Client: The target is an FHA domain-containing protein from Nocardioides: MSALVVEVDGRVLRLEGKQVYRIGRAIEADVVLTAGSVSRQHAELQASDYGWVLVDNGSQFGTYVDDERVTEYPIERRVTVRCGPPAPGATLAIIPAEEYDVAAATPVAPAAPPATASSPAAPSYVV

The starting nanobody, numbered sequentially along its chain, is: QVQLVESGGGLVQAGGSLRLSCAASGRTDDIRYMAWFRQAPGKEREFVAAVSFLGNTNYADSVKGRFTISRDNAKNTVFLQMNSLKPEDTAVYYCAAAEKYVSVYKESSYDYWGQGTQVTVSS

This is the structural model for those sequences.
Amino acid sequence: MSALVVEVDGRVLRLEGKQVYRIGRAIEADVVLTAGSVSRQHAELQASDYGWVLVDNGSQFGTYVDDERVTEYPIERRVTVRCGPPAPGATLAIIPAEEYDVAAATPVAPAAPPATASSPAAPSYVV
Amino acid sequence: QVQLVESGGGLVQAGGSLRLSCAASGRTDDIRYMAWFRQAPGKEREFVAAVSFLGNTNYADSVKGRFTISRDNAKNTVFLQMNSLKPEDTAVYYCAAAEKYVSVYKESSYDYWGQGTQVTVSS
């Protein structure tokens, strides 16, 4: 099963090796969100025969894509997701690792060194 | 563009079982969810169960453990297996289909509706 990349709070997390990743306020989640309106077990990323699927776990304030409340949403390409209300909710991007790695490999102008088209292998994840 | 036809309703004694079917025809390629709703006399139509094209299922609390929704991909057909039926399950059951990945629980999420099939559970 392919890996996923999550961008949240200016950090990049790489999710690999599991069939289910948990998203929420709980400290044991794979993606920990700190906004108070996020449920402890807010949502999951689940492997399926069709790829990765974002599934809302009955969250109190909802999971949104393009400001539409969803129960599930397939992750076929980069998706921006909001957990909870616009403020004080949490926003994250979920990207198939293959898509992310292709974008990171694309040459960039030699101008600025910040933030980088390539990041160090960040082991950051929340468990 | 999409037609939904329900079948399988009828009269059954409490404790019995029925299996409802909903066949989708027409331009079905964009359907993402199919669901069952029901409306008892004098009540608002309520969510019963949904199955997504991705295979996930959702159930109303009142039917969990008794009802099972499933899909036959080859026939664009969705089924509702209803076991341990109770008189309060008496209603017109409607099949519905949605073209977007949105909340399965809201009537407004669904773009197409069938005509309904009557289920009557006698005590």

Consultant: All structures and binding effects here are inferred by computation, not measured.

Client: The first mutant is L54V/Y101E. Binder L54, in CDR2, rests against target Y50, V53, E72 and P74, and Y101, in CDR3, against target Y73 and P74. What happens?

Consultant: The pair is predicted to impair binding severely, and no reliable bound pose emerges. Valine shortens one hydrophobic contact and glutamate replaces a ring with a charge, so either could be responsible. The starting design remains the template, the best so far and the basis for the next mutant.

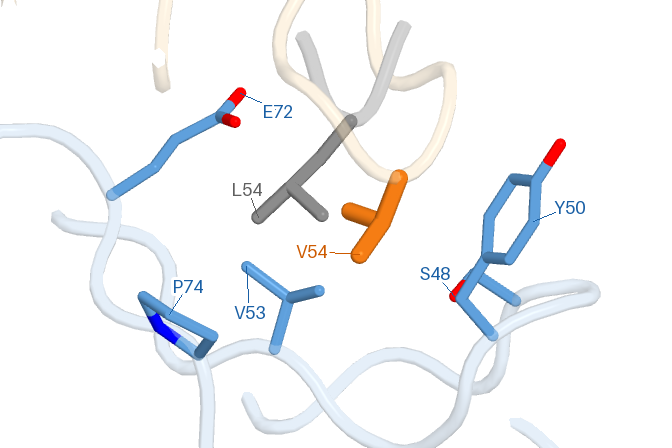
L54V near target Y50, V53, E72 and P74, with the old side chain gray, the new one orange and target residues blue. Each close-up shows one of several predicted models, with close polar atoms joined by dashes; the text counts only contacts that most of the models share.

Client: What about F53M/L54R? Binder F53 only grazes target Y50, beside the patch that L54 covers.

Consultant: The predicted effect is strongly negative, with no dependable placement of the binder. Charged arginine probably suits that largely nonpolar patch poorly, though losing the F53 ring may also matter.

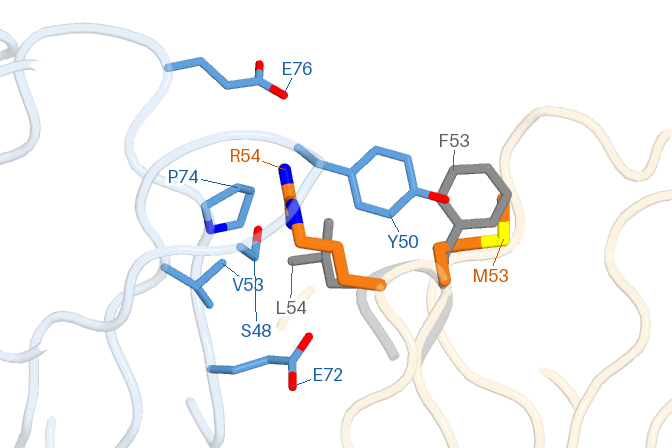
F53M/L54R overlaid on the template's pose, near target Y50, V53 and P74.

Client: And Y33F/N58R? Binder Y33, in CDR1, lies against target E72 and hydrogen-bonds to its backbone, while N58 just brushes target T71.

Consultant: This is predicted to be very harmful, leaving the pose uncertain. Phenylalanine keeps the ring but lacks the hydrogen-bonding hydroxyl. That is a plausible cause, although the bulky new arginine could contribute.

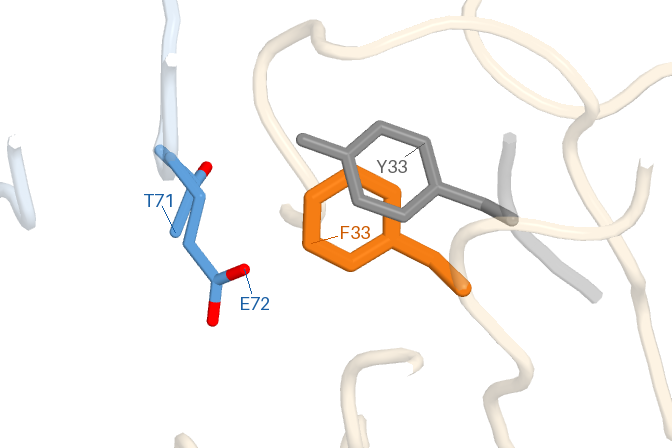
Y33F beside target T71 and E72.

Client: S52G/N56S changes two CDR2 residues that both hydrogen-bond to target E72, with N56 also leaning on it. How does it fare?

Consultant: It is predicted to impair binding greatly, and no convincing complex forms. Glycine has no hydroxyl and serine reaches less far than asparagine, so the target's carboxylate probably loses its partners.

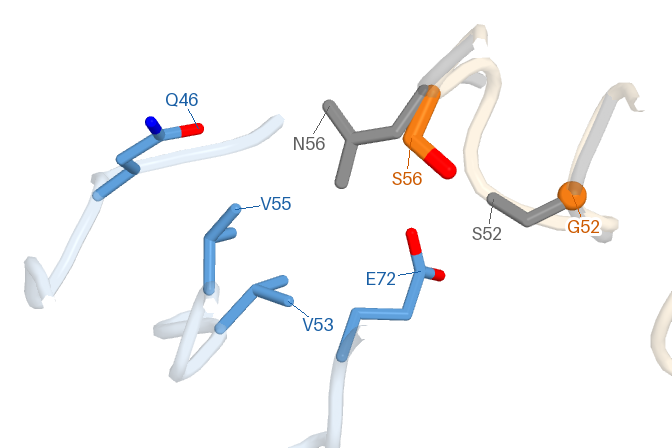
S52G/N56S overlaid on the template's pose, near target Q46, V55 and E72.

Client: What does Y33W/F53P do, given Y33's bond to target E72 and F53's light touch on target Y50?

Consultant: Its predicted effect is heavily negative, without a trustworthy pose. Tryptophan cannot reproduce tyrosine's hydroxyl geometry, and proline may distort CDR2.

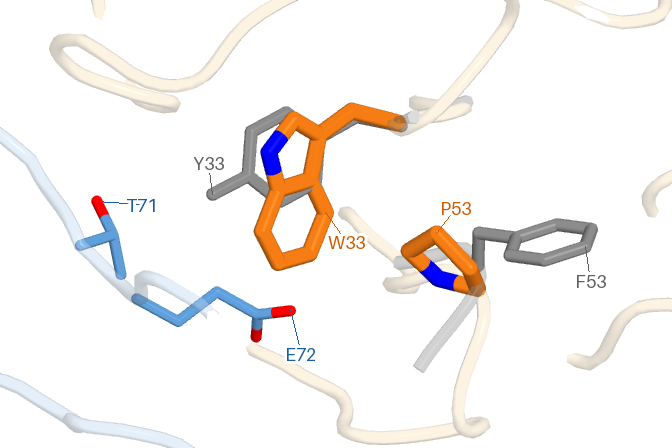
Y33W/F53P overlaid on the template's pose, near target T71 and E72.

Client: Next is Y101S/S103G. Y101 covers target Y73 and P74, and S103 makes a backbone-to-backbone hydrogen bond with target R69.

Consultant: The mutant is predicted to be very harmful, and its position on the target is unresolved. Serine gives up the aromatic surface. Glycine could still make the backbone bond, but may leave the loop too flexible.

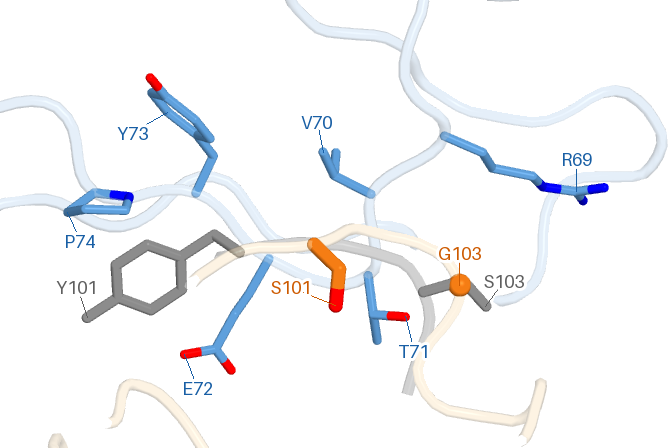
Y101S/S103G overlaid on the template's pose, near target R69, Y73 and P74.

Client: How about Y101W/S103D, at those same contacts with target Y73, P74 and R69?

Consultant: This pair is predicted to improve binding greatly and becomes the template. W101 spans target E72, Y73 and P74. D103 keeps the backbone bond and adds packing and a salt bridge with target R69. Binder V102 gains hydrogen bonds to target T71, one of them backbone-to-backbone, and Y33 gains one to target E72. A broader ring and a complementary charge may both help seat CDR3.

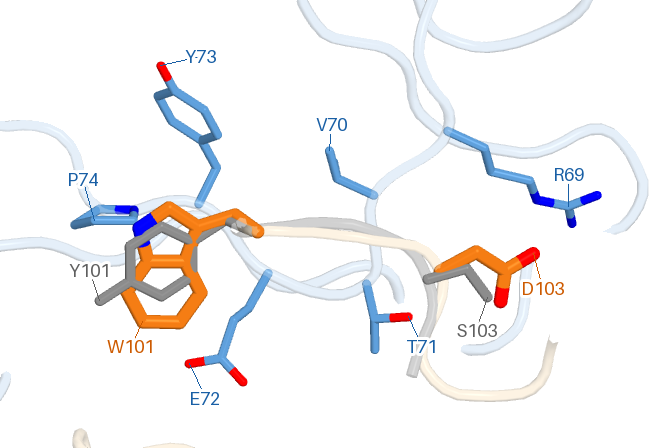
Y101W/S103D along target R69 through P74.

Client: From there, what about V102M/V104L? Both valines hydrogen-bond through their backbones to target T71, and V104 also sits against it.

Consultant: The predicted effect is strongly negative, with no credible pose. Valine's branched side chain favors an extended backbone, and longer replacements may disturb that shape or crowd the target.

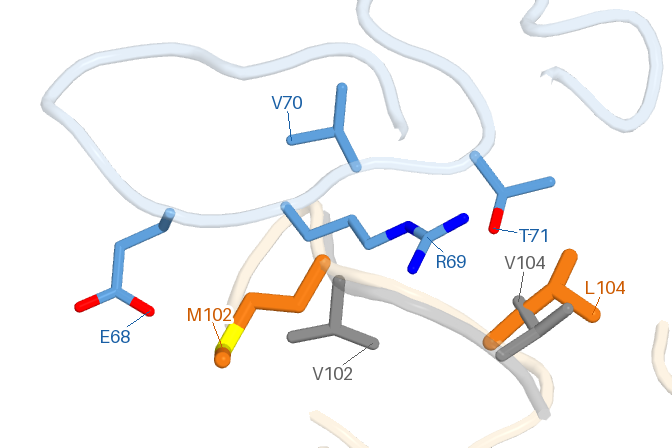
V102M/V104L beside target E68 through T71.

Client: And W101Y/K106R? W101 lies across target E72, Y73 and P74, while binder K106 has no consistent contact.

Consultant: It is predicted to impair binding sharply. Y101 reaches only target P74, and both the Y33 bond to target E72 and the D103 salt bridge disappear. Since R106 also stays clear of the target, the smaller ring is the likelier cause.

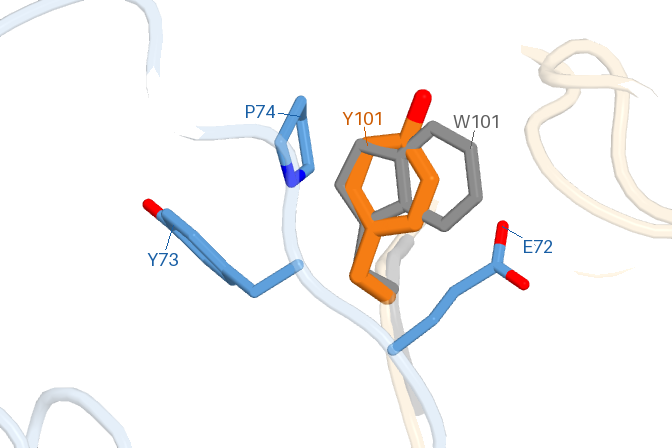
W101Y against target E72, Y73 and P74.

Client: In Y33K/D103E, the old tyrosine bonds to and rests on target E72, and the old aspartate has its backbone bond, packing and salt bridge with target R69. What follows?

Consultant: Together they are predicted to be very harmful. K33 merely skims target T71. E103 keeps the backbone bond and packing but loses the salt bridge despite its unchanged charge, and V102 loses its bonds to target T71. Removing the ring and lengthening the acid may shift both loops.

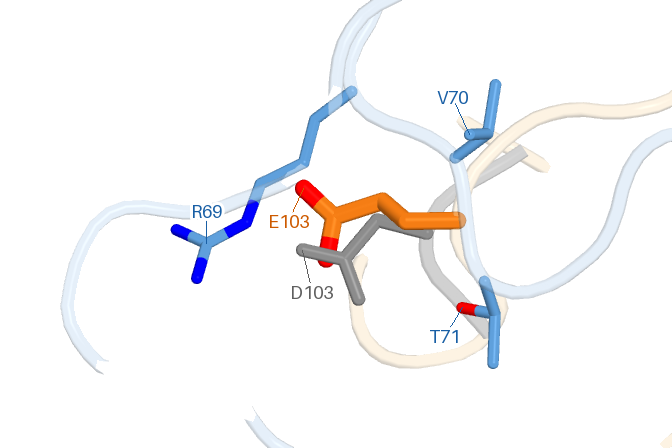
D103E beside target R69, V70 and T71.

Client: What of L54F/V104A? In the template, L54 contacts target Y50, V53 and P74, and V104 has its backbone bond and packing with target T71.

Consultant: The predicted effect is positive, and both substitutions enter the template. F54 and A104 keep those contacts, binder F53 settles against target Y50, and N56 gains a bond to target Q46. Y33's bond moves to the backbone of target E72, while the D103 salt bridge and one V102 bond are lost. Phenylalanine may fill the nonpolar patch better, and alanine may ease the fit at target T71.

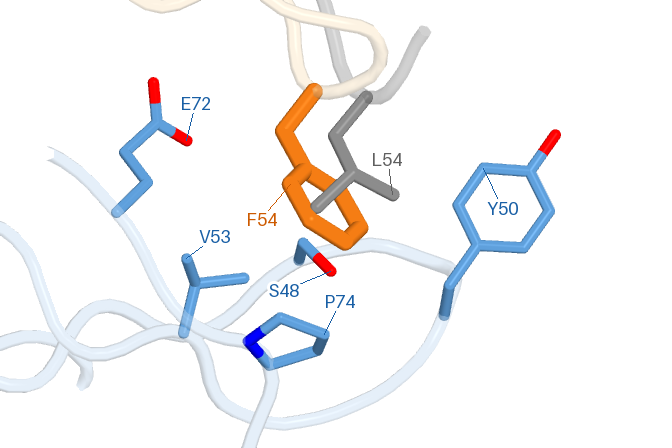
L54F among target Y50, V53, E72 and P74.

Client: A98L/K100R alters two CDR3 residues with no persistent target contact. Does it matter?

Consultant: It is predicted to be helpful, so this mutant is the new template. Neither new side chain engages the target steadily, though binder V102 now rests against target E68. The contacts do not really explain the gain.

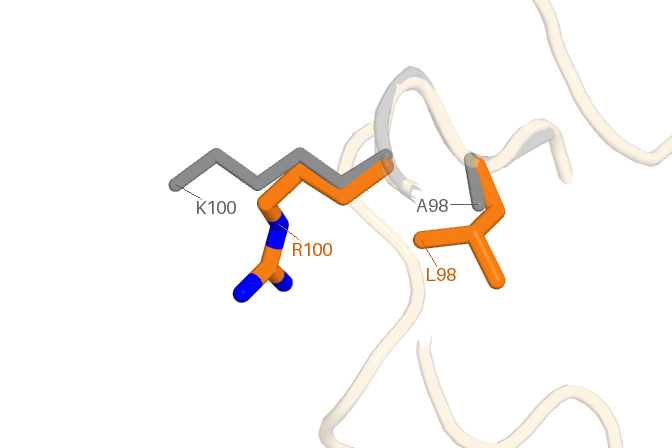
A98L/K100R, with no target residue near enough to draw.

Client: What about A104V/Y105D? A104 touches target T71 and bonds to it through the backbone, while Y105 hardly reaches it.

Consultant: This is predicted to impair binding badly. V104 keeps alanine's contacts, and D105 makes no lasting ones. Binder R100 and D103 gain salt bridges to target E68 and R69 respectively, yet V102 loses its backbone pairing with target T71. That pairing may count for more than exposed salt bridges.

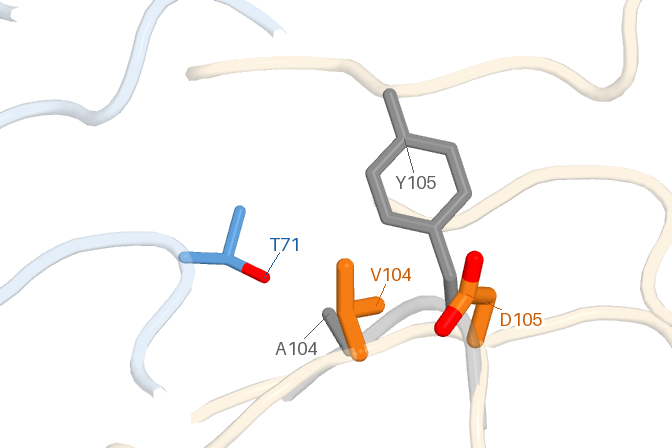
A104V/Y105D beside target T71.

Client: And Y33K/N56Y? Both old residues lie against target E72 and hydrogen-bond to it, and N56 also bonds to target Q46.

Consultant: A large negative effect is predicted. K33 forms a salt bridge with target E72, while Y56 keeps the bond to target Q46 and contacts target V55 and E72, no longer bonding to the latter. CDR3 gains some contacts, but V102 and A104 both lose their hold on target T71. The new interactions seem to come at the cost of CDR3's alignment.

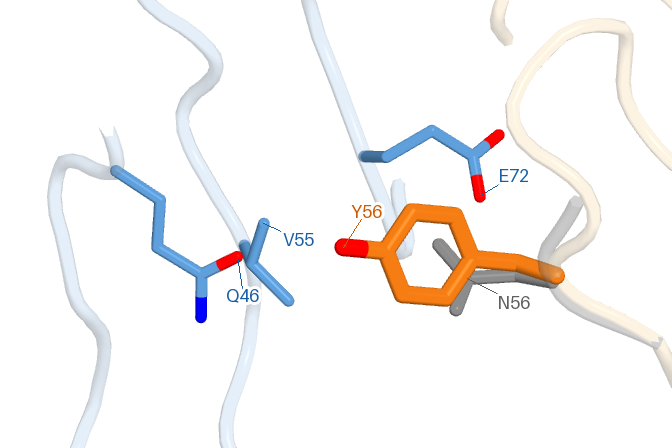
N56Y near target Q46, V55 and E72, with the template overlaid on the mutant's pose.

Client: How does Y33S/F54L fare? Y33 holds target E72, and F54 covers target Y50, V53 and P74.

Consultant: The pair is predicted to be highly harmful. S33 has no stable contact, and L54 reaches only target V53. A few contacts appear elsewhere, but they apparently cannot replace two aromatic rings.

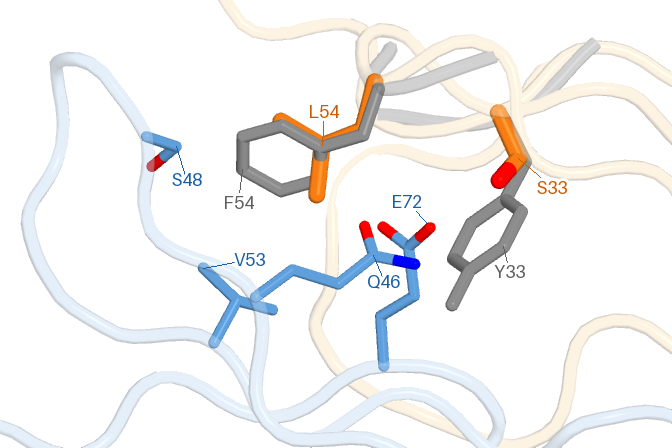
Y33S/F54L near target Q46, V53 and E72, with the template overlaid on the mutant's pose.

Client: What about S52G/W101L? S52 bonds to target E72, and W101 spreads over target E72, Y73 and P74.

Consultant: Binding is predicted to be greatly impaired, with no well-defined pose. The missing hydroxyl and the loss of the broad, flat ring are both plausible causes.

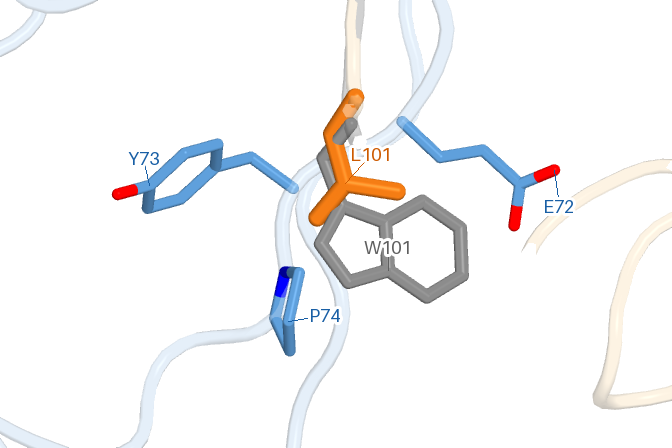
W101L overlaid on the template's pose, near target E72, Y73 and P74.

Client: And V102F/Y105G? V102 touches target E68 and pairs with the backbone of target T71, a residue that Y105 only grazes.

Consultant: The predicted effect is strongly negative. F102 contacts target E68 and V70 but loses the backbone pairing, and G105 has no regular contact. Binder N56 also loses its bond to target Q46, and D103 its packing on target R69. The bulky ring may displace the loop, or glycine may loosen it.

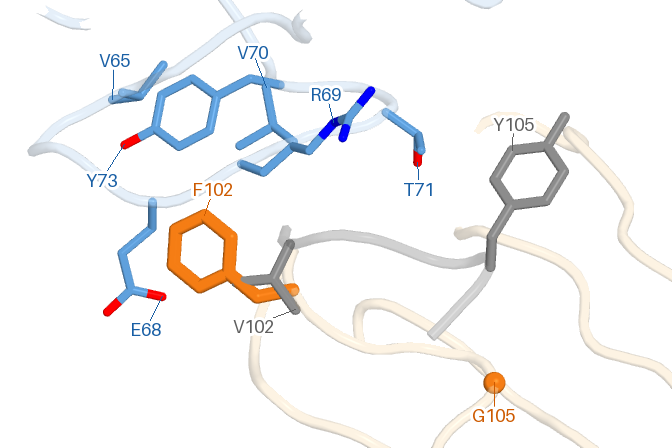
V102F/Y105G near target E68, R69, V70 and T71.

Client: Which design comes out best overall?

Consultant: It is the template carrying L54F/A98L/K100R/Y101W/S103D/V104A, which has a confidently modelled interface and is predicted to bind far better than the start: QVQLVESGGGLVQAGGSLRLSCAASGRTDDIRYMAWFRQAPGKEREFVAAVSFFGNTNYADSVKGRFTISRDNAKNTVFLQMNSLKPEDTAVYYCAALERWVDAYKESSYDYWGQGTQVTVSS

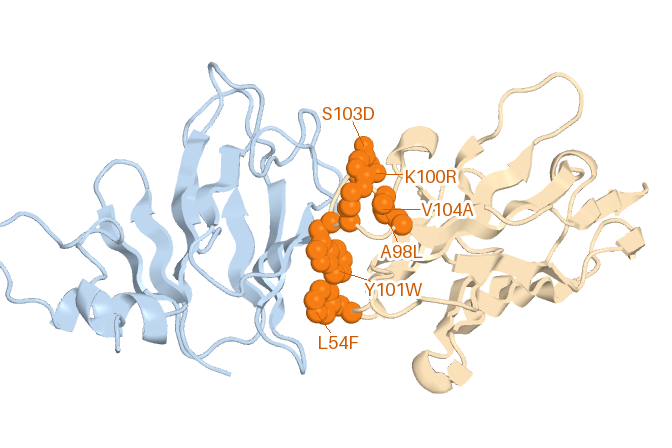
The whole final complex, with the target pale blue, the binder pale orange and the substituted side chains as orange spheres.

Client: So what does this target want from a binder?

Consultant: The predictions favor aromatic cover on the target's nonpolar surface, with binder F54 over target Y50, V53 and P74, and W101 over target E72, Y73 and P74. They also favor neutral hydrogen-bond donors around target E72, supplied by binder Y33, S52 and N56.

In CDR3, they favor compact side chains that let the backbone bond to target R69 and T71: valine at 102, aspartate at 103 and alanine at 104. Binder L98 and R100 belong to the best design but have no clear interface role.

They disfavor small or charged residues at 54 and 101, replacing Y33, stripping the donors at 52 and 56, and adding bulk at 102 and 104. Extra salt bridges do not appear to make up for lost backbone pairing with target T71. Because every mutant carries two substitutions, each preference at a single position remains an inference.